Mutating a minibinder against a Bacteroidia glycosyltransferase

The target is a glycosyltransferase family 2 protein from Bacteroidia bacterium.

Target sequence: MSELSIDKSRIVIVIPTYNEGDRLERVVNAIQKLGYHKIVVVDDNSVDGSVNNLRSKEVIVLQHVLNRGSGASTETGLSFVRETMDFDALITIDADTQHDPTDIDILLKEHFRQEADLTIGNRFMSDSNDIPDKTKFYNGIANITTSIICGKRVYDSQSGFKVFSRSAIKQIELNQDRFAHCSEALIKAHRLGLKVIDVPIKVYYPVEIRDKGQNLVNGIKTFINLIQNMLFKNN

Starting binder: SKYKSLKDVKPEDGPNIILVPALSFLSKKEMQKLKKELESLGVLVEIMPKNTIMVVVEEDTDVDEVKRIKLEAVKKKQ

Backbone model:
Amino acid sequence: MSELSIDKSRIVIVIPTYNEGDRLERVVNAIQKLGYHKIVVVDDNSVDGSVNNLRSKEVIVLQHVLNRGSGASTETGLSFVRETMDFDALITIDADTQHDPTDIDILLKEHFRQEADLTIGNRFMSDSNDIPDKTKFYNGIANITTSIICGKRVYDSQSGFKVFSRSAIKQIELNQDRFAHCSEALIKAHRLGLKVIDVPIKVYYPVEIRDKGQNLVNGIKTFINLIQNMLFKNN
Amino acid sequence: SKYKSLKDVKPEDGPNIILVPALSFLSKKEMQKLKKELESLGVLVEIMPKNTIMVVVEEDTDVDEVKRIKLEAVKKKQ
């Protein structure tokens, strides 16, 4: 019956964050309620007081002293866990409430069942996700670009919701400080011959007005940064 | 410091803030000197790969002094 039981004490959750307001605390609370208590928040020098909201929470906060980008924040968390913690799997999840923490259990079960090295929470595999058309378009470009670079089909290159095996954490080091780091993880995993799988996840795109036109610019920046990284090959 | 190693920092001990300065341009010798200076504030300091330094902030840690020591190290390099 319980052969797929997950020992949650062997799971580490890494949450990169920058100016997410009270959403950060809500994500942390939801993850703790699910029984995951090894939580590492990586704050990219937020100025909105959001990290102060964690004072009463049982988490570790790694705090950058200047803003370095989401890729740098993710690698800071991975490096800390790689060097200091004992774990079976590490999960990255965004602090912006677009991901559903209840999918953590689903990702982990498939990750261990398939003996994967990297499991991608795939936004585009679930018919129930209402993904904005512009988001689909620019993610499509990013997915094609990443697939060409990997030499293998990639279905969601920009997902921040991933499961890494201990082996993957020891072999993958992220050098992209900004938006290209999601593709970087995939490219490096494939080049190392690691087993990469996709699992459908739920995603939410709330009707809040804040800056949704910026997604277009961010998609183009991700493209450019990926090309720049390929030219310099920072393994 | 209450801690002997970053491995001793646990989530259940409350929010443990670890400052991560970006000082990758310093030499190994300069990093060790900075580590010793920061340790004089009574805090745990560890040097991680890629010349990353991590400083464990406790309730009585003077965070502004930690940040000031970082700035002094940068000025000496220039």

All structures here are computed, and every binding outcome is judged from those predicted interfaces rather than measured.

1. L19K changes a leucine in the binder's first strand that rests against target Q63 and V65. In terms of predicted binding, the mutation leaves the binder on par with the starting design, which remains the running best. The lysine hydrogen-bonds to Q63, while both it and binder K70 lose touch with V65. A polar contact probably offsets the lost packing.

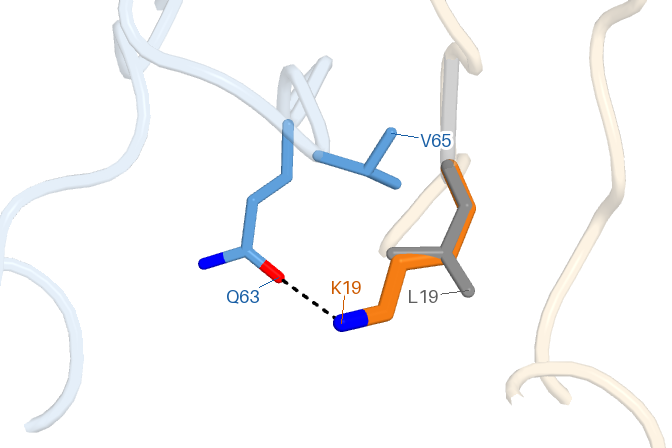
L19K beside target Q63 and V65, with the old side chain in gray, the new one in orange and target residues in blue. Only one of the repeated predictions is pictured each time, with dashes for its possible hydrogen bonds; the text counts only contacts that most of the models share.

2. G14L adds a side chain to a binder loop glycine that only grazes target K57 and V59. The variant is predicted to bind the target no differently and is not kept. The leucine merely brushes target R55. Nearby, binder P15 leaves R55, and binder N16 trades its backbone hydrogen bond to target V59 for contact with target I60. The leucine apparently finds nowhere to bury itself.

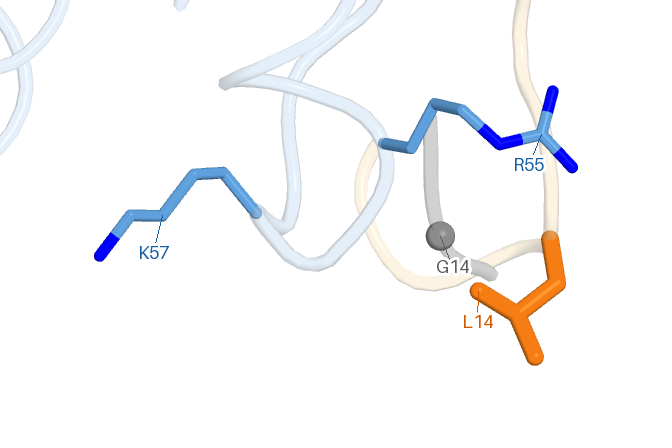
G14L with target R55 and K57.

3. L6T replaces a binder loop leucine that lies against target F80 and T84. It seems to diminish predicted affinity, so leucine stays. Threonine hardly reaches either residue, and binder L19 also loses contact with target Q63. A short, partly polar side chain is probably poor cover for the aromatic surface of this target helix.

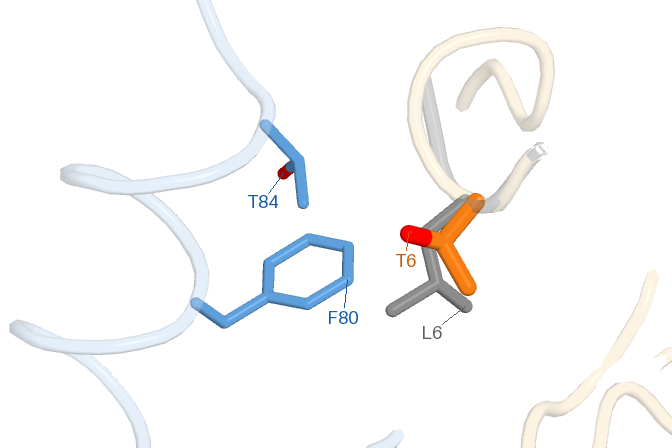
L6T with target F80 and T84.

4. L19V puts a smaller, beta-branched residue in place of the strand leucine touching target Q63 and V65. In modelled binding, this makes the binder superior to the running best, and the mutation is carried forward. V19 forms backbone hydrogen bonds with target Q63 and V65 and nestles against L62, Q63, H64 and T76. The binder strand appears to slip by one residue along the target strand: V19 takes roughly the place V20 held, and binder I17 takes over from I18 against target L62 and F80. Valine's preference for strands and its compact shape may favor this register.

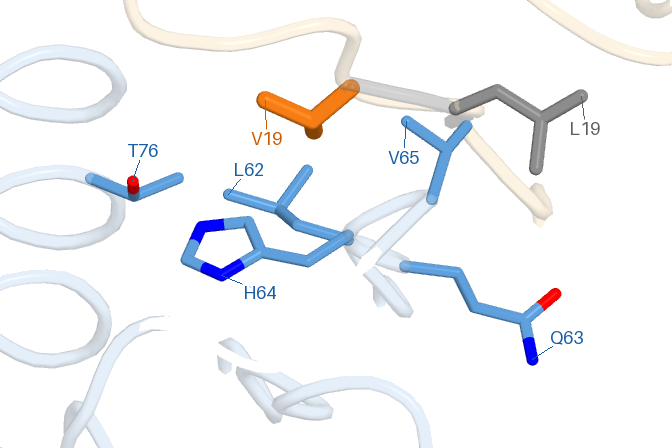
L19V with target L62, Q63, H64, V65 and T76.

5. K7N shortens a binder loop lysine that leans on target T84. Computed affinity seems intact, and the running best keeps its lysine. Asparagine makes the same contact, which suggests that neither the positive charge nor the long reach matters much here.

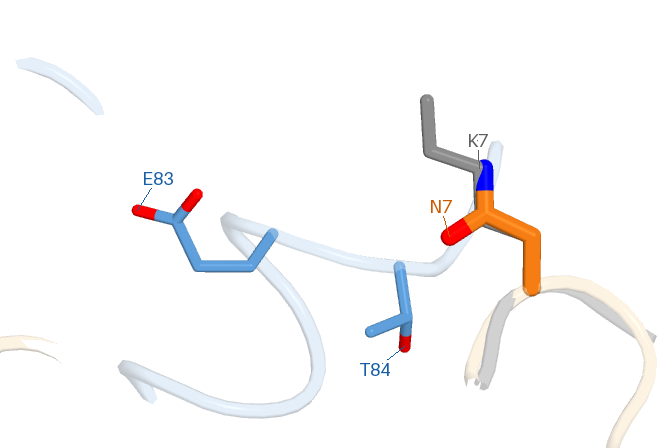
K7N with target E83 and T84.

6. P15R/I17L/P49Y/K50W alters two regions of the binder. P15 touches target I60 and pairs with the V61 backbone, while I17 pairs with target V61 and Q63 and contacts L62 and F80. P49 sits against target E83, and K50 makes a salt bridge to target E173 and hydrogen bonds to N175 and the L174 backbone. For predicted binding, the variant is far inferior to the running best and is dropped. R15 keeps its backbone bond but leaves I60, and L17 retains the isoleucine's contacts. Neither Y49 nor W50 settles on the target. Losing the contacts at 49 and 50 is a plausible cause, although no single mutation is isolated.

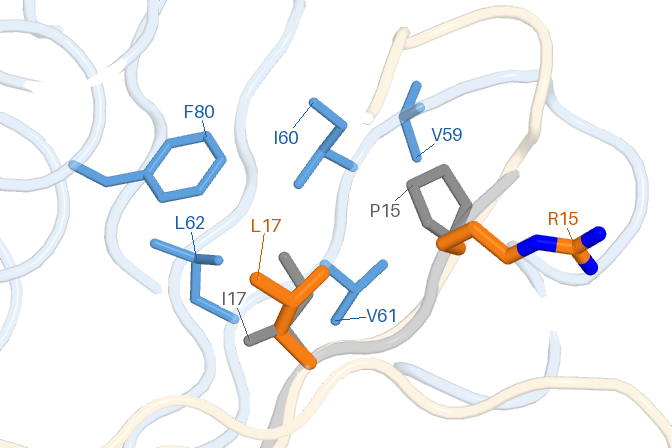
I17L and P15R with target V59, I60, V61, L62 and F80.

7. In P11Q/P15A/V19L/M54R, both binder prolines start out against target I60, with P11 also touching K38 and bonding to the V59 backbone. Binder V19 pairs with the target strand, and binder M54 rests on target F80. The combination is predicted to make the binder bind much worse, and it is discarded. No reliable bound arrangement emerges, so new contacts cannot be read. Restoring leucine may undo the strand register, and removing prolines may loosen the loop, but these are guesses about mutations made together.

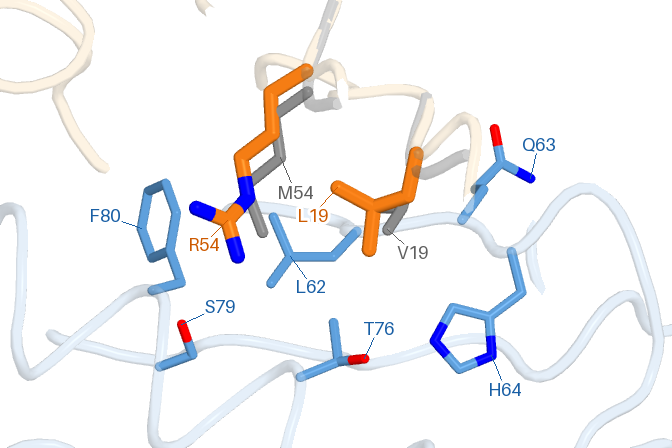
V19L and M54R with target L62, Q63, H64, T76, S79 and F80.

8. V20A trims a binder strand valine that now contacts target V65. It appears to leave predicted affinity unchanged, and valine is retained. Alanine only skims V65, but binder P21, K70 and V74 pick up contacts with target H64, V65 and L66, respectively. These may compensate for the smaller side chain.

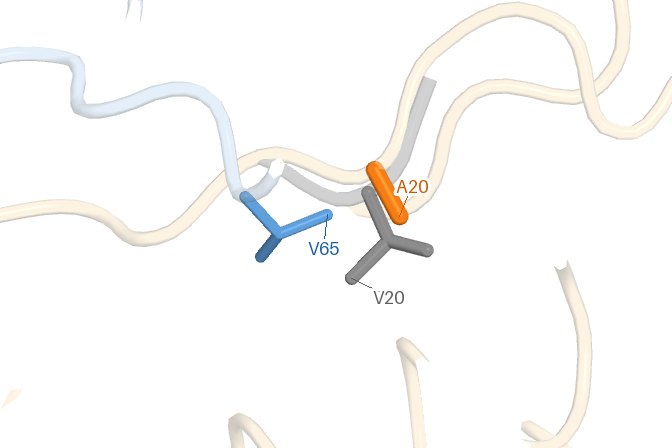
V20A with target V65.

9. G14N puts a polar side chain on the binder glycine lying loosely by target K57 and V59. As far as modelled binding goes, the variant is level with the running best and is not adopted. Asparagine touches target R55 and hydrogen-bonds to its backbone, while binder P11 loses its contact with target K38 and its backbone bond to V59. Gains and losses within the loop probably cancel.

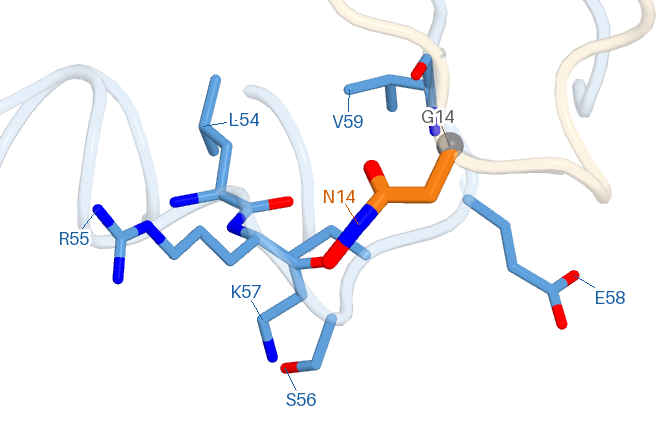
G14N with the target stretch from L54 to V59.

10. E12N/G14N/P15G/K50A combines mutations in the binder's loops. E12 has only marginal contact with target E58, as G14 does with K57 and V59. P15 engages target I60 and V61, and K50 engages target E173, L174 and N175. The binder is expected to bind the target worse, so the set is left behind. N12 now rests on E58, but N14 scarcely reaches target R55, G15 has no stable contact, and A50 loses the lysine's polar interactions. Binder L6 also comes off target F80. A floppier loop and the missing salt bridge could both contribute, though their effects cannot be separated.

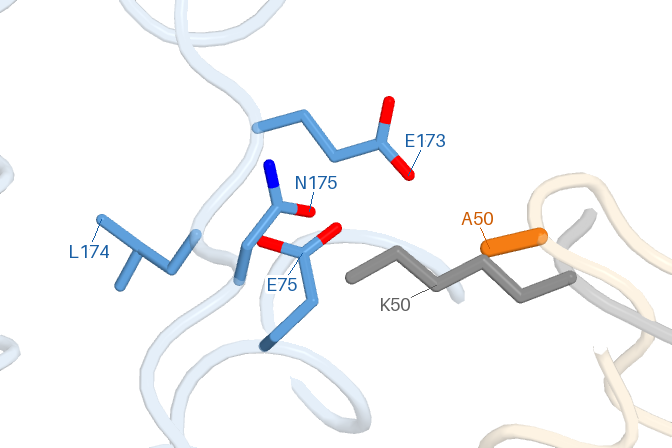
K50A with target E75, E173, L174 and N175.

11. E12D shortens the binder glutamate that grazes target E58, keeping its charge. This seems to lower computed affinity, and glutamate stays. Aspartate is just as peripheral, so its own contacts do not explain the result. Elsewhere, binder L6 leaves target F80, and binder P11 gives up target K38 and its backbone bond to V59 for simple contact with V59. The cost may be indirect, through a shift in the binder's N-terminal loop.

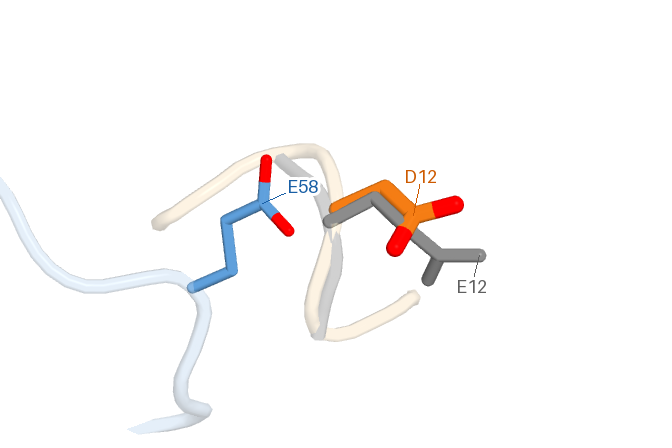
E12D with target E58.

12. G14N/N16L/P21G/A22D changes both ends of the binder's first strand. G14 lies loosely by target K57 and V59, N16 hydrogen-bonds to target Q63, P21 rests on target R68, and A22 only brushes R68. In terms of predicted binding, the variant is superior and becomes the running best. N14 touches target S56 and hydrogen-bonds to the backbones of K57 and E58. L16 lies against target V61 and Q63, and the G21 backbone hydrogen-bonds to R68, which D22 hardly contacts. Hydrophobic cover of V61 together with a better-anchored loop may explain the gain. G14N alone made no clear difference in variant 9, so any benefit from it presumably depends on the accompanying mutations.

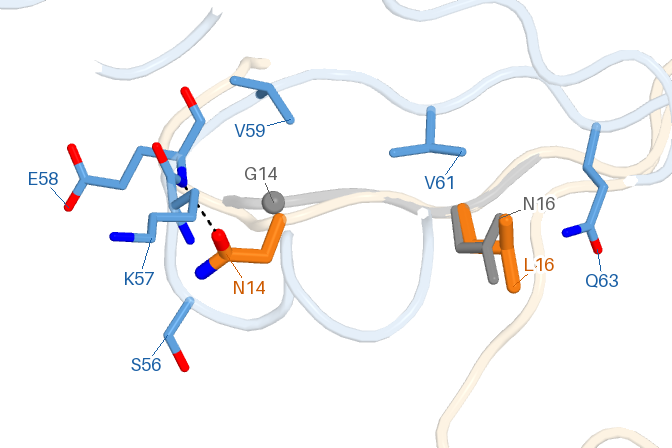
G14N and N16L with target S56, K57, E58, V59, V61 and Q63.

13. K70M replaces a lysine in the binder's second helix that just reaches target L66. The prediction is that it makes the binder bind better, and it joins the running best. Methionine settles on target V65, binder V20 and L71 also gain contact with V65, and binder K67 hydrogen-bonds to target Q63. An uncharged, flexible side chain probably lets the helix close over this hydrophobic patch without the cost of burying a charge.

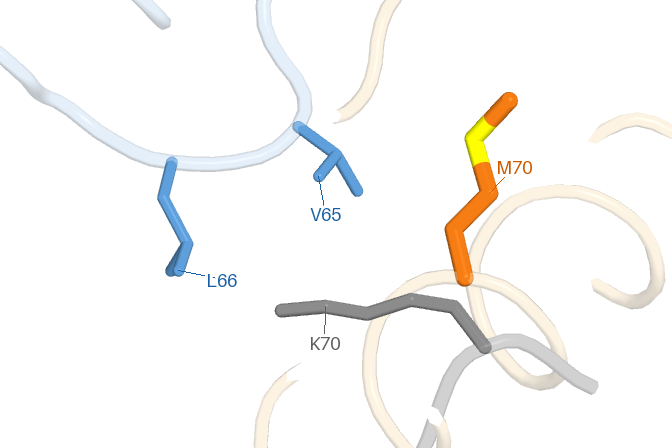
K70M with target V65 and L66.

14. G21P restores proline where the binder's glycine backbone hydrogen-bonds to target R68. Modelled affinity seems unaffected, so glycine remains. Proline keeps that bond and touches target H64 and R68, and binder D22 gains a salt bridge to R68, while binder L71 leaves target L66. The exchange may simply balance out, and it suggests that glycine is not essential to the gain in variant 12.

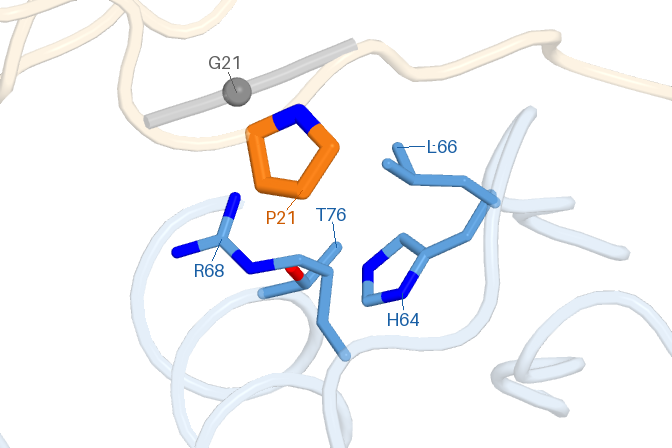
G21P with target H64, L66, R68 and T76.

15. M54Y puts an aromatic ring in the binder's third strand, where methionine contacts target F80. For predicted binding, it leaves the binder on par with the running best and is not kept. Tyrosine still meets F80 and adds a hydrogen bond to the target T76 backbone, while binder V19 loses its packing against target Q63. Either side chain seems able to cover F80, with no net benefit from the added bond.

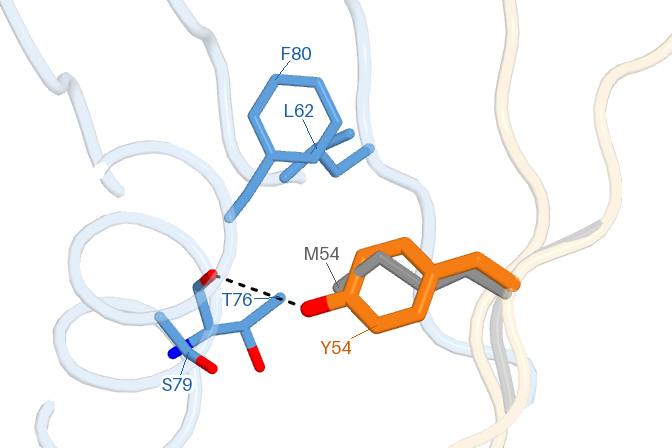
M54Y with target L62, T76, S79 and F80.

The best design overall is variant 13, which carries G14N/N16L/L19V/P21G/A22D/K70M. It is predicted to bind far better than the starting design, and its interface is modelled with confidence.

Final binder: SKYKSLKDVKPEDNPLIIVVGDLSFLSKKEMQKLKKELESLGVLVEIMPKNTIMVVVEEDTDVDEVKRIMLEAVKKKQ

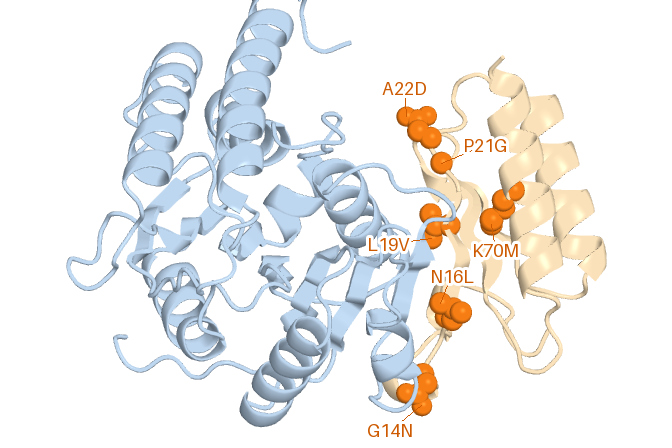
The whole final complex, with the target in pale blue, the binder in pale orange and the side chains that differ from the start as orange spheres.

The predictions favor a binder that pairs a strand with the target backbone at V61, Q63 and V65. Binder I17 and V19 carry that pairing and set hydrophobic side chains against target L62, T76 and F80, with valine preferred over leucine or lysine at 19. Around this core, the models favor nonpolar cover: binder L6 on target F80 and T84, methionine or tyrosine at binder 54 on F80, and methionine rather than lysine at binder 70 on target V65.

At the edges, polar N14 and hydrophobic L16 in the binder are favored as part of a group of mutations. Binder P11 and P15 on target I60, P49 on target E83 and positively charged K50 by target E173 look worth keeping, though that evidence also comes from combined mutations. Binder positions 7, 20 and 21 tolerate the alternatives tried. The predictions argue against a small polar residue at binder 6, shortening E12 to aspartate, and replacing several of the contacting prolines and their neighboring interface residues at once.